Substitutions in a minibinder against an EthD domain-containing protein

The target is a bacterial EthD domain-containing protein.

Target sequence: MIKVSMLYPNKEGGRFDVDYYLGHHVPLSVSRFGAALKGYSVEQGINAGLSGSRPPYLFASHLLFDSLEAFHAAFEPHAEELMLDMHNYTDIEMLVQISEVKVSG

Starting binder sequence: MVSAEEFFEFFREFARENPDDPHSSAVRQILEGEDYLEAYDEVYEEKGDEYDLEEILENAESPEDLEEAFGFLYFVQYKLIFVR

A model of the two together, with the target as the first chain:
């Protein structure tokens, strides 16, 4: 099982439309991925572990798929639509890490 | 037959002339990264024949005329972000 992590850095002057992201982009993505998406979470940054510190990321999302191939097969048919939709909520350059899940709880 | 250099020069100029267009934001993000010329070549080899990019770029008079070329651009961006 693999996890696709999408992280939005907390950079000065970055735009992130929380209402659009949570209300439109996330449901759109979930709908397009369908049964291939095995789980997901969306997180808003609180801090960097110290009280009062700025979070390194404003927002993060994590997607679970059975394999890298399953992820690509689910995403590719919708890549143009989903990439275009990013401009509706952010101008922040998203960071991506794809990981193999070793342990889960 | 549009080379990666010709494609991105065209869209660099588009972004300069249309700074508030949402597509221009995508162009700027791609050009700030690395390996976009190589990513273009890979996508072009895979599916370039499905597009008439040369005709589109030669004849475009408005952003609407570029719709399919923007689709190609976004597919390149997908490859850069999620595949490479």
């Amino acid at each position: 099982m693999i996890k696709v992590s999408m992280l939005y850095p907390n950079k000065e002057g970055g735009r992130f439309d929380v209402d659009y992201y949570l209300g439109h982009h996330v449901p759109l993505s979930v709908s397009r991925f369908g049964a291939a998406l095995k789980g997901y979470s969306v997180e808003q940054g609180i801090n960097a572990g110290l009280s009062g510190s700025r979070p390194p990321y404003l927002f993060a999302s994590h997607l679970l798929f059975d394999s890298l191939e399953a992820f690509h097969a689910a995403f590719e048919p919708h890549a143009e639509e989903l990439m275009l939709d990013m401009h509706n909520y952010t101008d922040i350059e998203m960071l991506v890490q794809i990981s193999e899940v070793k342990v889960s709880g | 037959m549009v080379s990666a250099e010709e494609f991105f020069e065209f869209f660099r100029e588009f972004a300069r002339e249309n700074p508030d267009d949402p597509h221009s934001s995508a162009v700027r993000q791609i050009l700030e990264g690395e390996d976009y010329l190589e990513a273009y070549d890979e996508v072009y080899e895979e599916k370039g024949d499905e597009y008439d990019l040369e005709e589109i770029l030669e004849n475009a008079e408005s952003p609407e005329d570029l719709e399919e070329a923007f689709g190609f651009l976004y597919f390149v961006q997908y490859k850069l972000i999620f595949v490479r």

All structures and binding effects here are model predictions, so experiments might show something different.

1. Q: Do A26V, Y74G and F82N together compromise binding?

A: Yes, predicted binding is severely compromised, and the starting design remains the baseline. In that design, binder Phe82 on helix 5 sits among target Val4, Met6, Phe71, Phe75, Met83, Met94 and Val96. Binder Tyr74 rests against target Met83, Leu84 and His87, while binder Ala26 on helix 2 grazes that histidine. The variant cannot be placed reliably on the target. Removing two aromatic rings from largely hydrophobic surroundings is a likely cause, though no substitution is isolated.

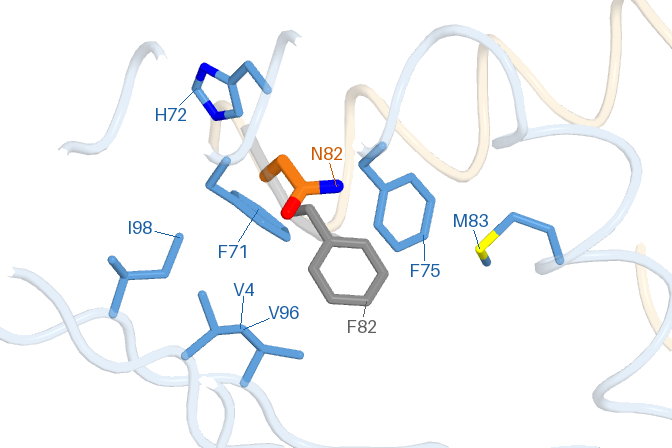
F82N laid onto the baseline's pose, with the old side chain gray, the new one orange and target residues, including Val4, Phe71, Phe75 and Val96, blue. Only one of the repeated predictions is pictured each time, with dashes for its possible hydrogen bonds; a bond that most other predictions lack is treated as absent in the text.

2. Q: What is the effect of E32S on binding?

A: Neutral, by prediction. Binder Glu32 on helix 2 lies near target Glu93, another negative charge, whereas the uncharged serine just brushes it. Any repulsion relieved seems too small to matter, and the baseline is unchanged.

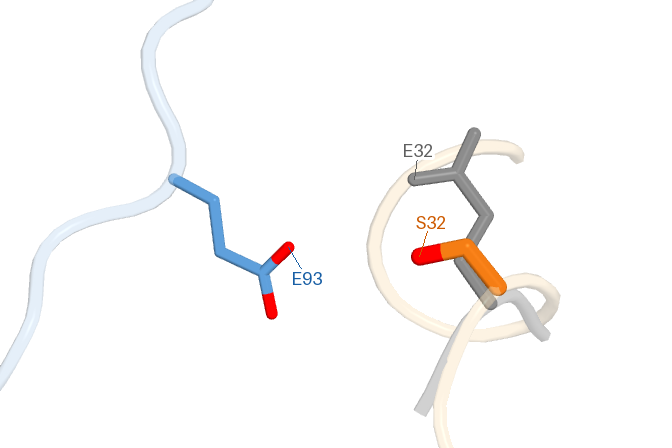
E32S beside target Glu93.

3. Q: Does the variant with G33R and I81V bind more tightly than the baseline?

A: Yes, it is predicted to bind more tightly, and it becomes the baseline. Binder Gly33, in a loop, has no lasting contact, while arginine brings a positive charge just within reach of target Glu93. On helix 5, the smaller binder Val81 keeps isoleucine's contact with target Val96. Charge attraction may help, but either substitution could be responsible.

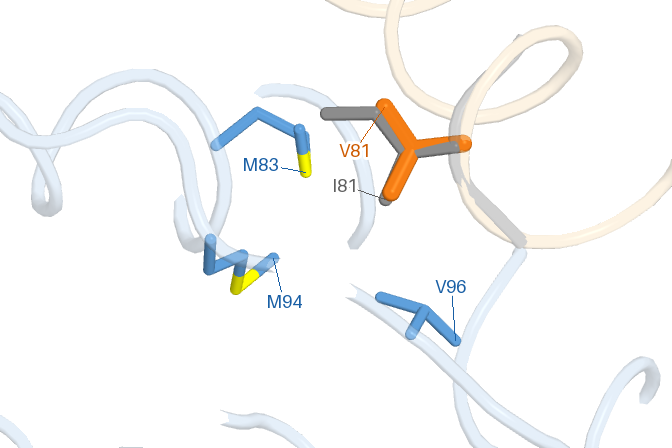
I81V with target Met83, Met94 and Val96.

4. Q: Should the combination of E32S, F75Y and V83G be considered a gain-of-binding variant?

A: Yes, it gains predicted binding, and all three substitutions are carried forward. On helix 5, binder Tyr75 keeps phenylalanine's packing against target Glu76 and Ala79, loses that against Glu80, and adds a hydrogen bond to Glu76. Binder Ser32 removes the like charge near target Glu93. Binder Gly83, in the terminal loop, gives up most of valine's contact with target His72, which binder Tyr78 now meets. The salt bridges from binder Lys47 and Lys79 to target Glu80 and Glu76 disappear, as does binder Phe82's contact with target Met83. A tyrosine hydroxyl suits a carboxylate partner and may outweigh these losses, but the credit cannot be divided.

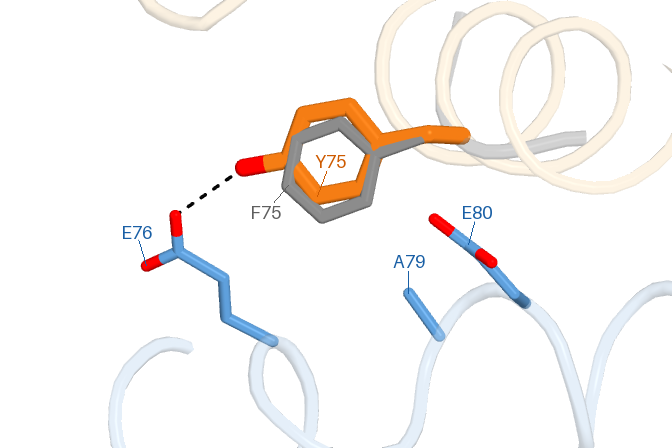
F75Y with target Glu76, Ala79 and Glu80.

5. Q: If Q29Y goes into the binder, is the complex more or less stable?

A: Much less stable, as modelled, so the baseline stands. Binder Gln29 on helix 2 hydrogen-bonds to the backbone of target Asp91 and lies against target Glu93. Tyrosine keeps only the packing. Binder Tyr78 also leaves target His72, although binder Phe82 regains target Met83. The rigid ring probably cannot place a donor where glutamine's amide does.

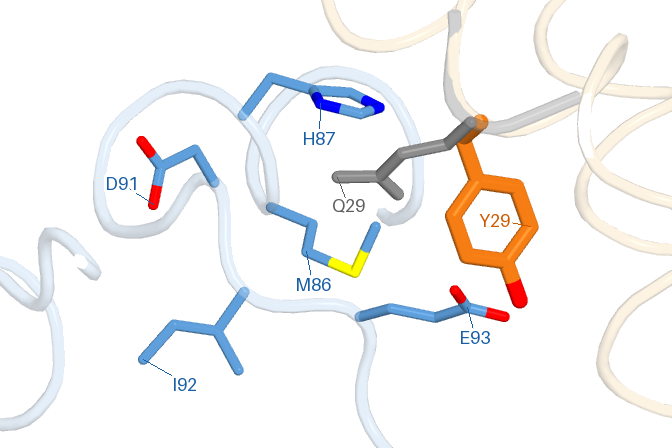
Q29Y with target His87, Asp91, Ile92 and Glu93.

6. Q: Does Q29R compromise binding?

A: Yes, computed binding weakens, and glutamine stays. Binder Arg29 hydrogen-bonds to the backbones of target Thr90 and Asp91, and its packing shifts from target Glu93 to Asp91. Meanwhile target His87 loses binder Ala26 and Tyr74 and meets binder Pro22 instead. Backbone bonding alone appears insufficient, perhaps because the longer side chain disturbs the neighboring fit.

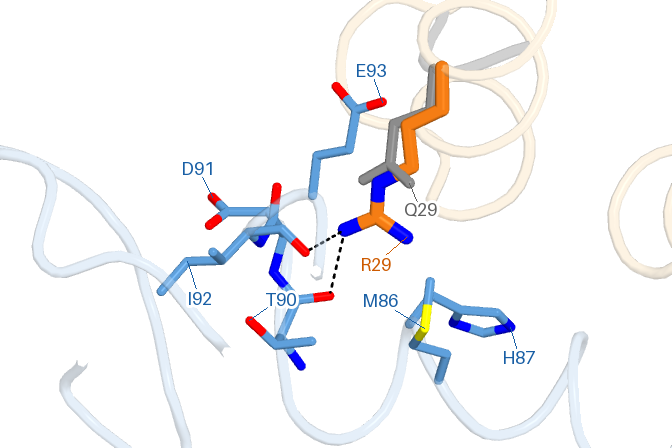
Q29R with target His87, Thr90, Asp91 and Glu93.

7. Q: How does Q77F affect binding?

A: Negatively, in the prediction, so it is not kept. Binder Gln77 on helix 5 touches target Met83 and hydrogen-bonds to target His87. Phenylalanine retains the methionine contact but has no polar group for the bond. Binder Ala26 and Tyr74 also lose that histidine as binder Pro22 gains it, and binder Gln29 loses its bond to target Asp91. Glutamine may help hold this whole region in register.

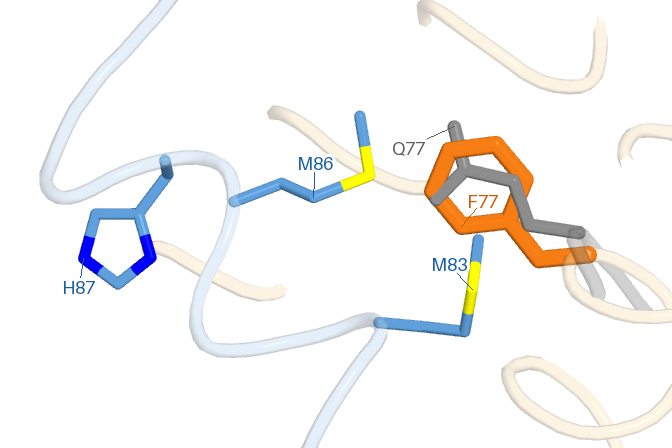
Q77F with target Met83, Met86 and His87.

8. Q: Does the Y75A variant bind the target more tightly than the baseline?

A: No; predicted binding is far weaker, and the baseline holds. Binder Tyr75 lies against target Glu76 and Ala79 and hydrogen-bonds to the glutamate. With alanine, no dependable binding arrangement emerges. A methyl group presumably replaces neither the ring's surface nor its hydroxyl.

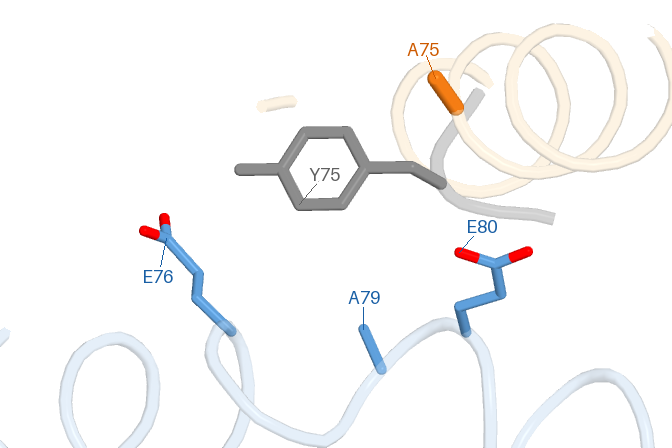
Y75A with target Glu76, Ala79 and Glu80.

9. Q: Does R33K count as a gain-of-binding variant?

A: No, its predicted effect is neutral, and arginine is retained. Binder Lys33 forms a salt bridge with target Glu93, which arginine only skims in this comparison. A salt bridge from a loop may gain little once the costs of shedding water and losing mobility are paid.

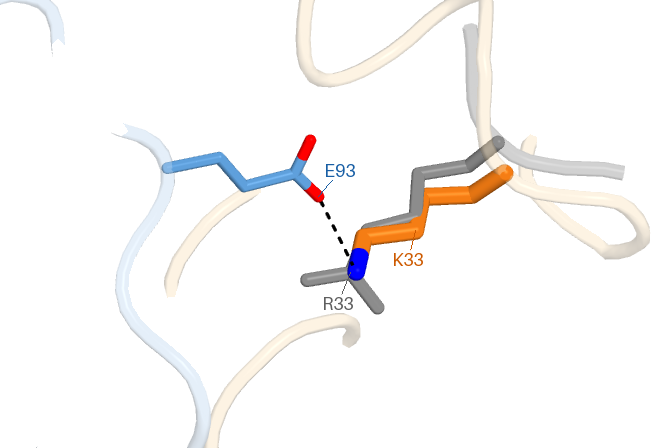
R33K beside target Glu93.

10. Q: With Y74L in the binder, is the complex more or less stable?

A: More stable, by prediction, and this variant becomes the baseline. Binder Leu74 keeps tyrosine's contacts with target Glu80, Met83 and Leu84 but releases target His87. On helix 2, binder Ser25 now touches and hydrogen-bonds to that histidine, and binder His23 meets target Leu84. Leucine seems to cover the hydrophobic patch while leaving helix 2 room to approach.

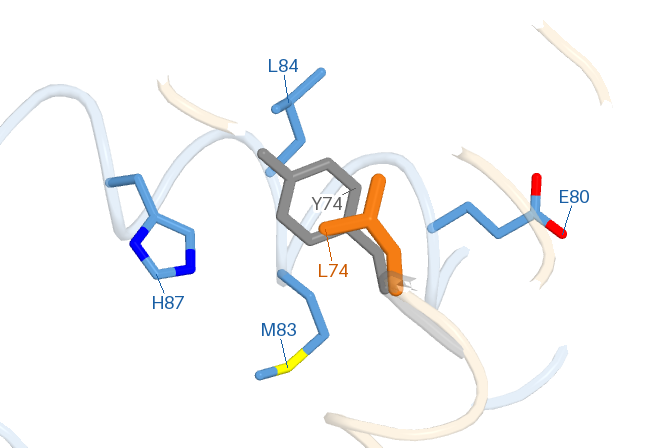
Y74L with target Glu80, Met83, Leu84 and His87.

11. Q: Do L74Y and Q77Y together compromise binding?

A: Yes, modelled binding suffers greatly, and neither is kept. Binder Tyr74 meets the same target residues as leucine, while binder Tyr77 keeps target Met83 but loses the hydrogen bond to target His87. That histidine also loses its bond with binder Ser25 and its contact with binder Ala26, and binder Gln29 leaves target Glu93. New contacts from binder Pro22, Arg33 and Val81 do not compensate. The variant undoes a favorable substitution, and the two large rings may also crowd helix 2.

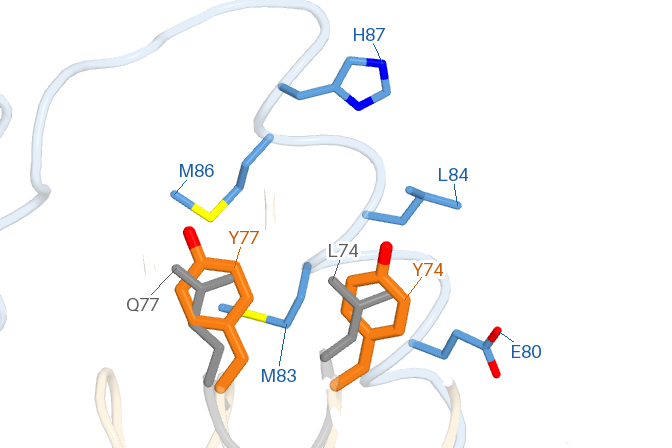
L74Y and Q77Y with target Glu80, Met83, Leu84 and His87.

12. Q: What is the combined effect of A26T, Q29R and Q77A on binding, in brief?

A: Strongly negative, as computed, so the baseline stays. In the baseline, binder Ala26 and Gln77 both engage target His87, and binder Gln29 bonds to the backbone of target Asp91. The variant has no trustworthy placement, so its contacts are unknown. Q29R is unfavorable alone in variant 6; the bulkier threonine and the loss of the amide at position 77 may add to the cost.

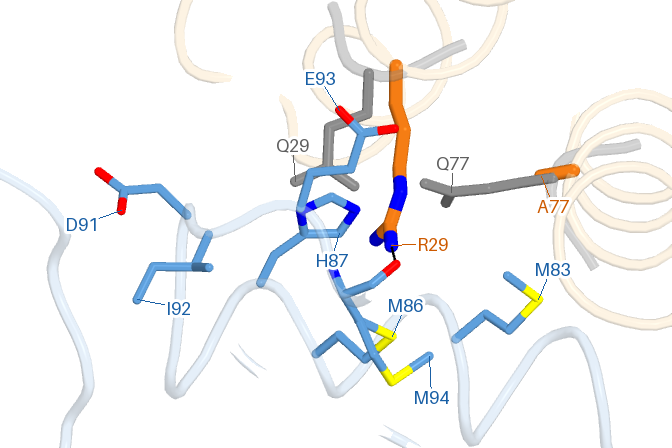
Q29R and Q77A with target Met83, His87, Asp91 and Glu93.

13. Q: Does the F82L variant bind more tightly than the baseline?

A: No; binding is expected to be weaker, and phenylalanine stays. Binder Leu82 still reaches target Phe71, Phe75 and Val96, but loses target Val4, Met6 and Met94. Leucine is hydrophobic too, yet apparently too small to fill this pocket.

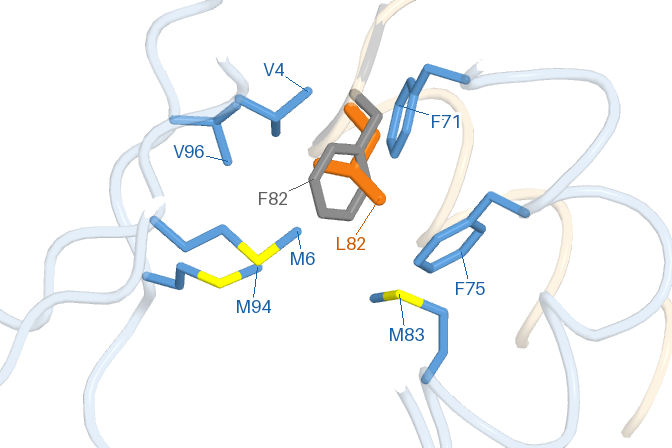
F82L with target Val4, Met6, Phe71, Phe75, Met94 and Val96.

14. Q: Do F72L, Y78F and F82Y make a gain-of-binding variant?

A: No, predicted binding falls sharply, and the baseline is unchanged. All three sit on helix 5. Binder Phe72 only grazes target Glu80, whereas binder Tyr78 hydrogen-bonds to target His72 and lies against target Phe75, Glu76, Ala79 and Met83. No convincing complex is found for the variant. Y78F removes a bonding hydroxyl and F82Y would put one into a nonpolar pocket; either could hurt, and F72L cannot be excluded.

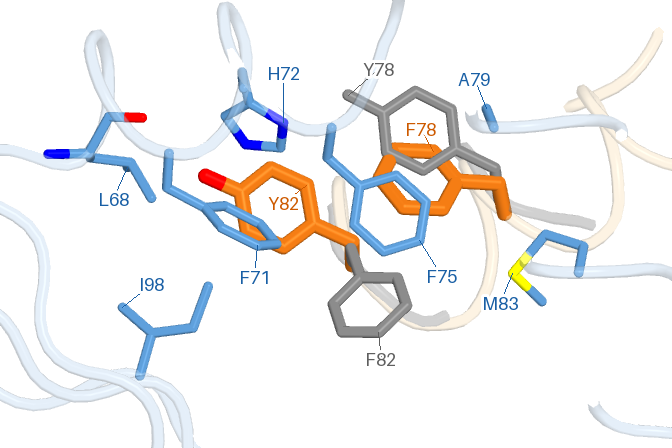
F82Y and Y78F laid onto the baseline's pose, with target Phe71, His72, Phe75, Ala79 and Met83.

15. Q: If E50L goes into the binder, is the complex more or less stable?

A: About equally stable, as modelled, and it is not adopted. Neither glutamate nor leucine at this binder loop position keeps in touch with the target, which probably explains the indifference. Binder Phe82 gains contact with target Met83 without evident benefit.

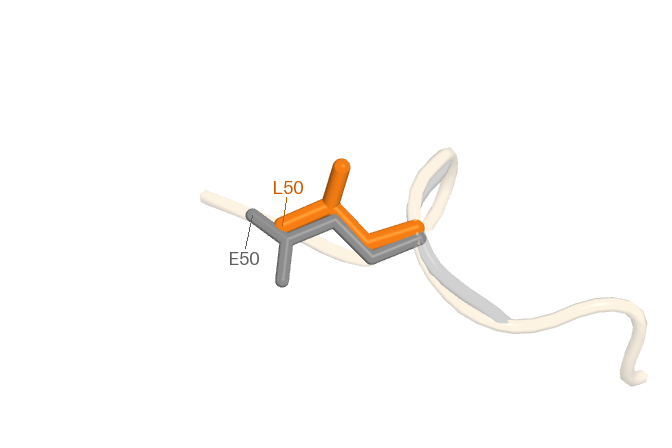
E50L, with no target residue near enough to be drawn.

16. Q: Do Y51F and Q77L together compromise binding?

A: Yes, predicted binding is compromised, and both are dropped. Binder Tyr51, in a loop, hydrogen-bonds to target Glu80, whereas phenylalanine makes no lasting contact. Binder Leu77 keeps target Met83 but cannot hydrogen-bond to target His87. Helix 2 loses the same interactions as in variant 11, while binder Pro22 and Arg33 gain packing. The missing polar groups are a plausible cause, though their shares are unknown.

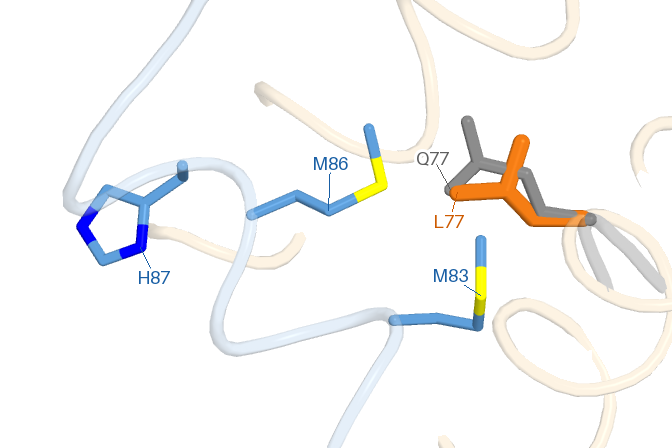
Q77L with target Met83, Met86 and His87.

The best design overall is variant 10, which carries E32S, G33R, Y74L, F75Y, I81V and V83G. It is predicted to bind far better than the starting design, and its interface is modelled with confidence.

Final binder sequence: MVSAEEFFEFFREFARENPDDPHSSAVRQILSREDYLEAYDEVYEEKGDEYDLEEILENAESPEDLEEAFGFLLYVQYKLVFGR

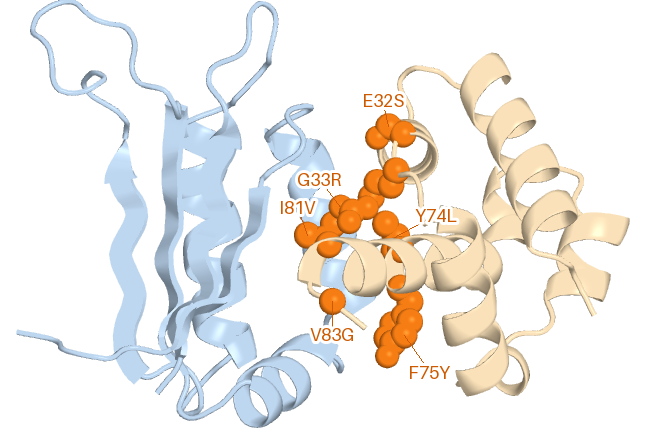
The whole final complex, with the target pale blue, the binder pale orange and side chains that differ from the start as orange spheres.

Against this target, the predictions favor a hydrophobic anchor with well-placed hydrogen bonds alongside it. On binder helix 5, Phe82 fills the pocket lined by target Val4, Met6, Phe71, Phe75, Met94 and Val96, and a compact binder Leu74 covers target Met83 and Leu84. Binder Tyr75 and Tyr78 combine ring packing with bonds to target Glu76 and His72, and binder Tyr51 bonds to target Glu80, although only position 75 among these is tested alone.

The predictions also favor glutamine at binder positions 29 and 77, facing the target's Asp91 backbone and His87, with small binder residues at 25 and 26 beside that histidine. Binder Ser32 and Arg33 offer target Glu93 a hydrogen bond and a salt bridge in the final model, but single substitutions there make little difference. The changes to avoid are shrinking binder Phe82 or Tyr75, exchanging either glutamine for a bulkier or nonpolar side chain, and probably putting polar groups into the hydrophobic pocket.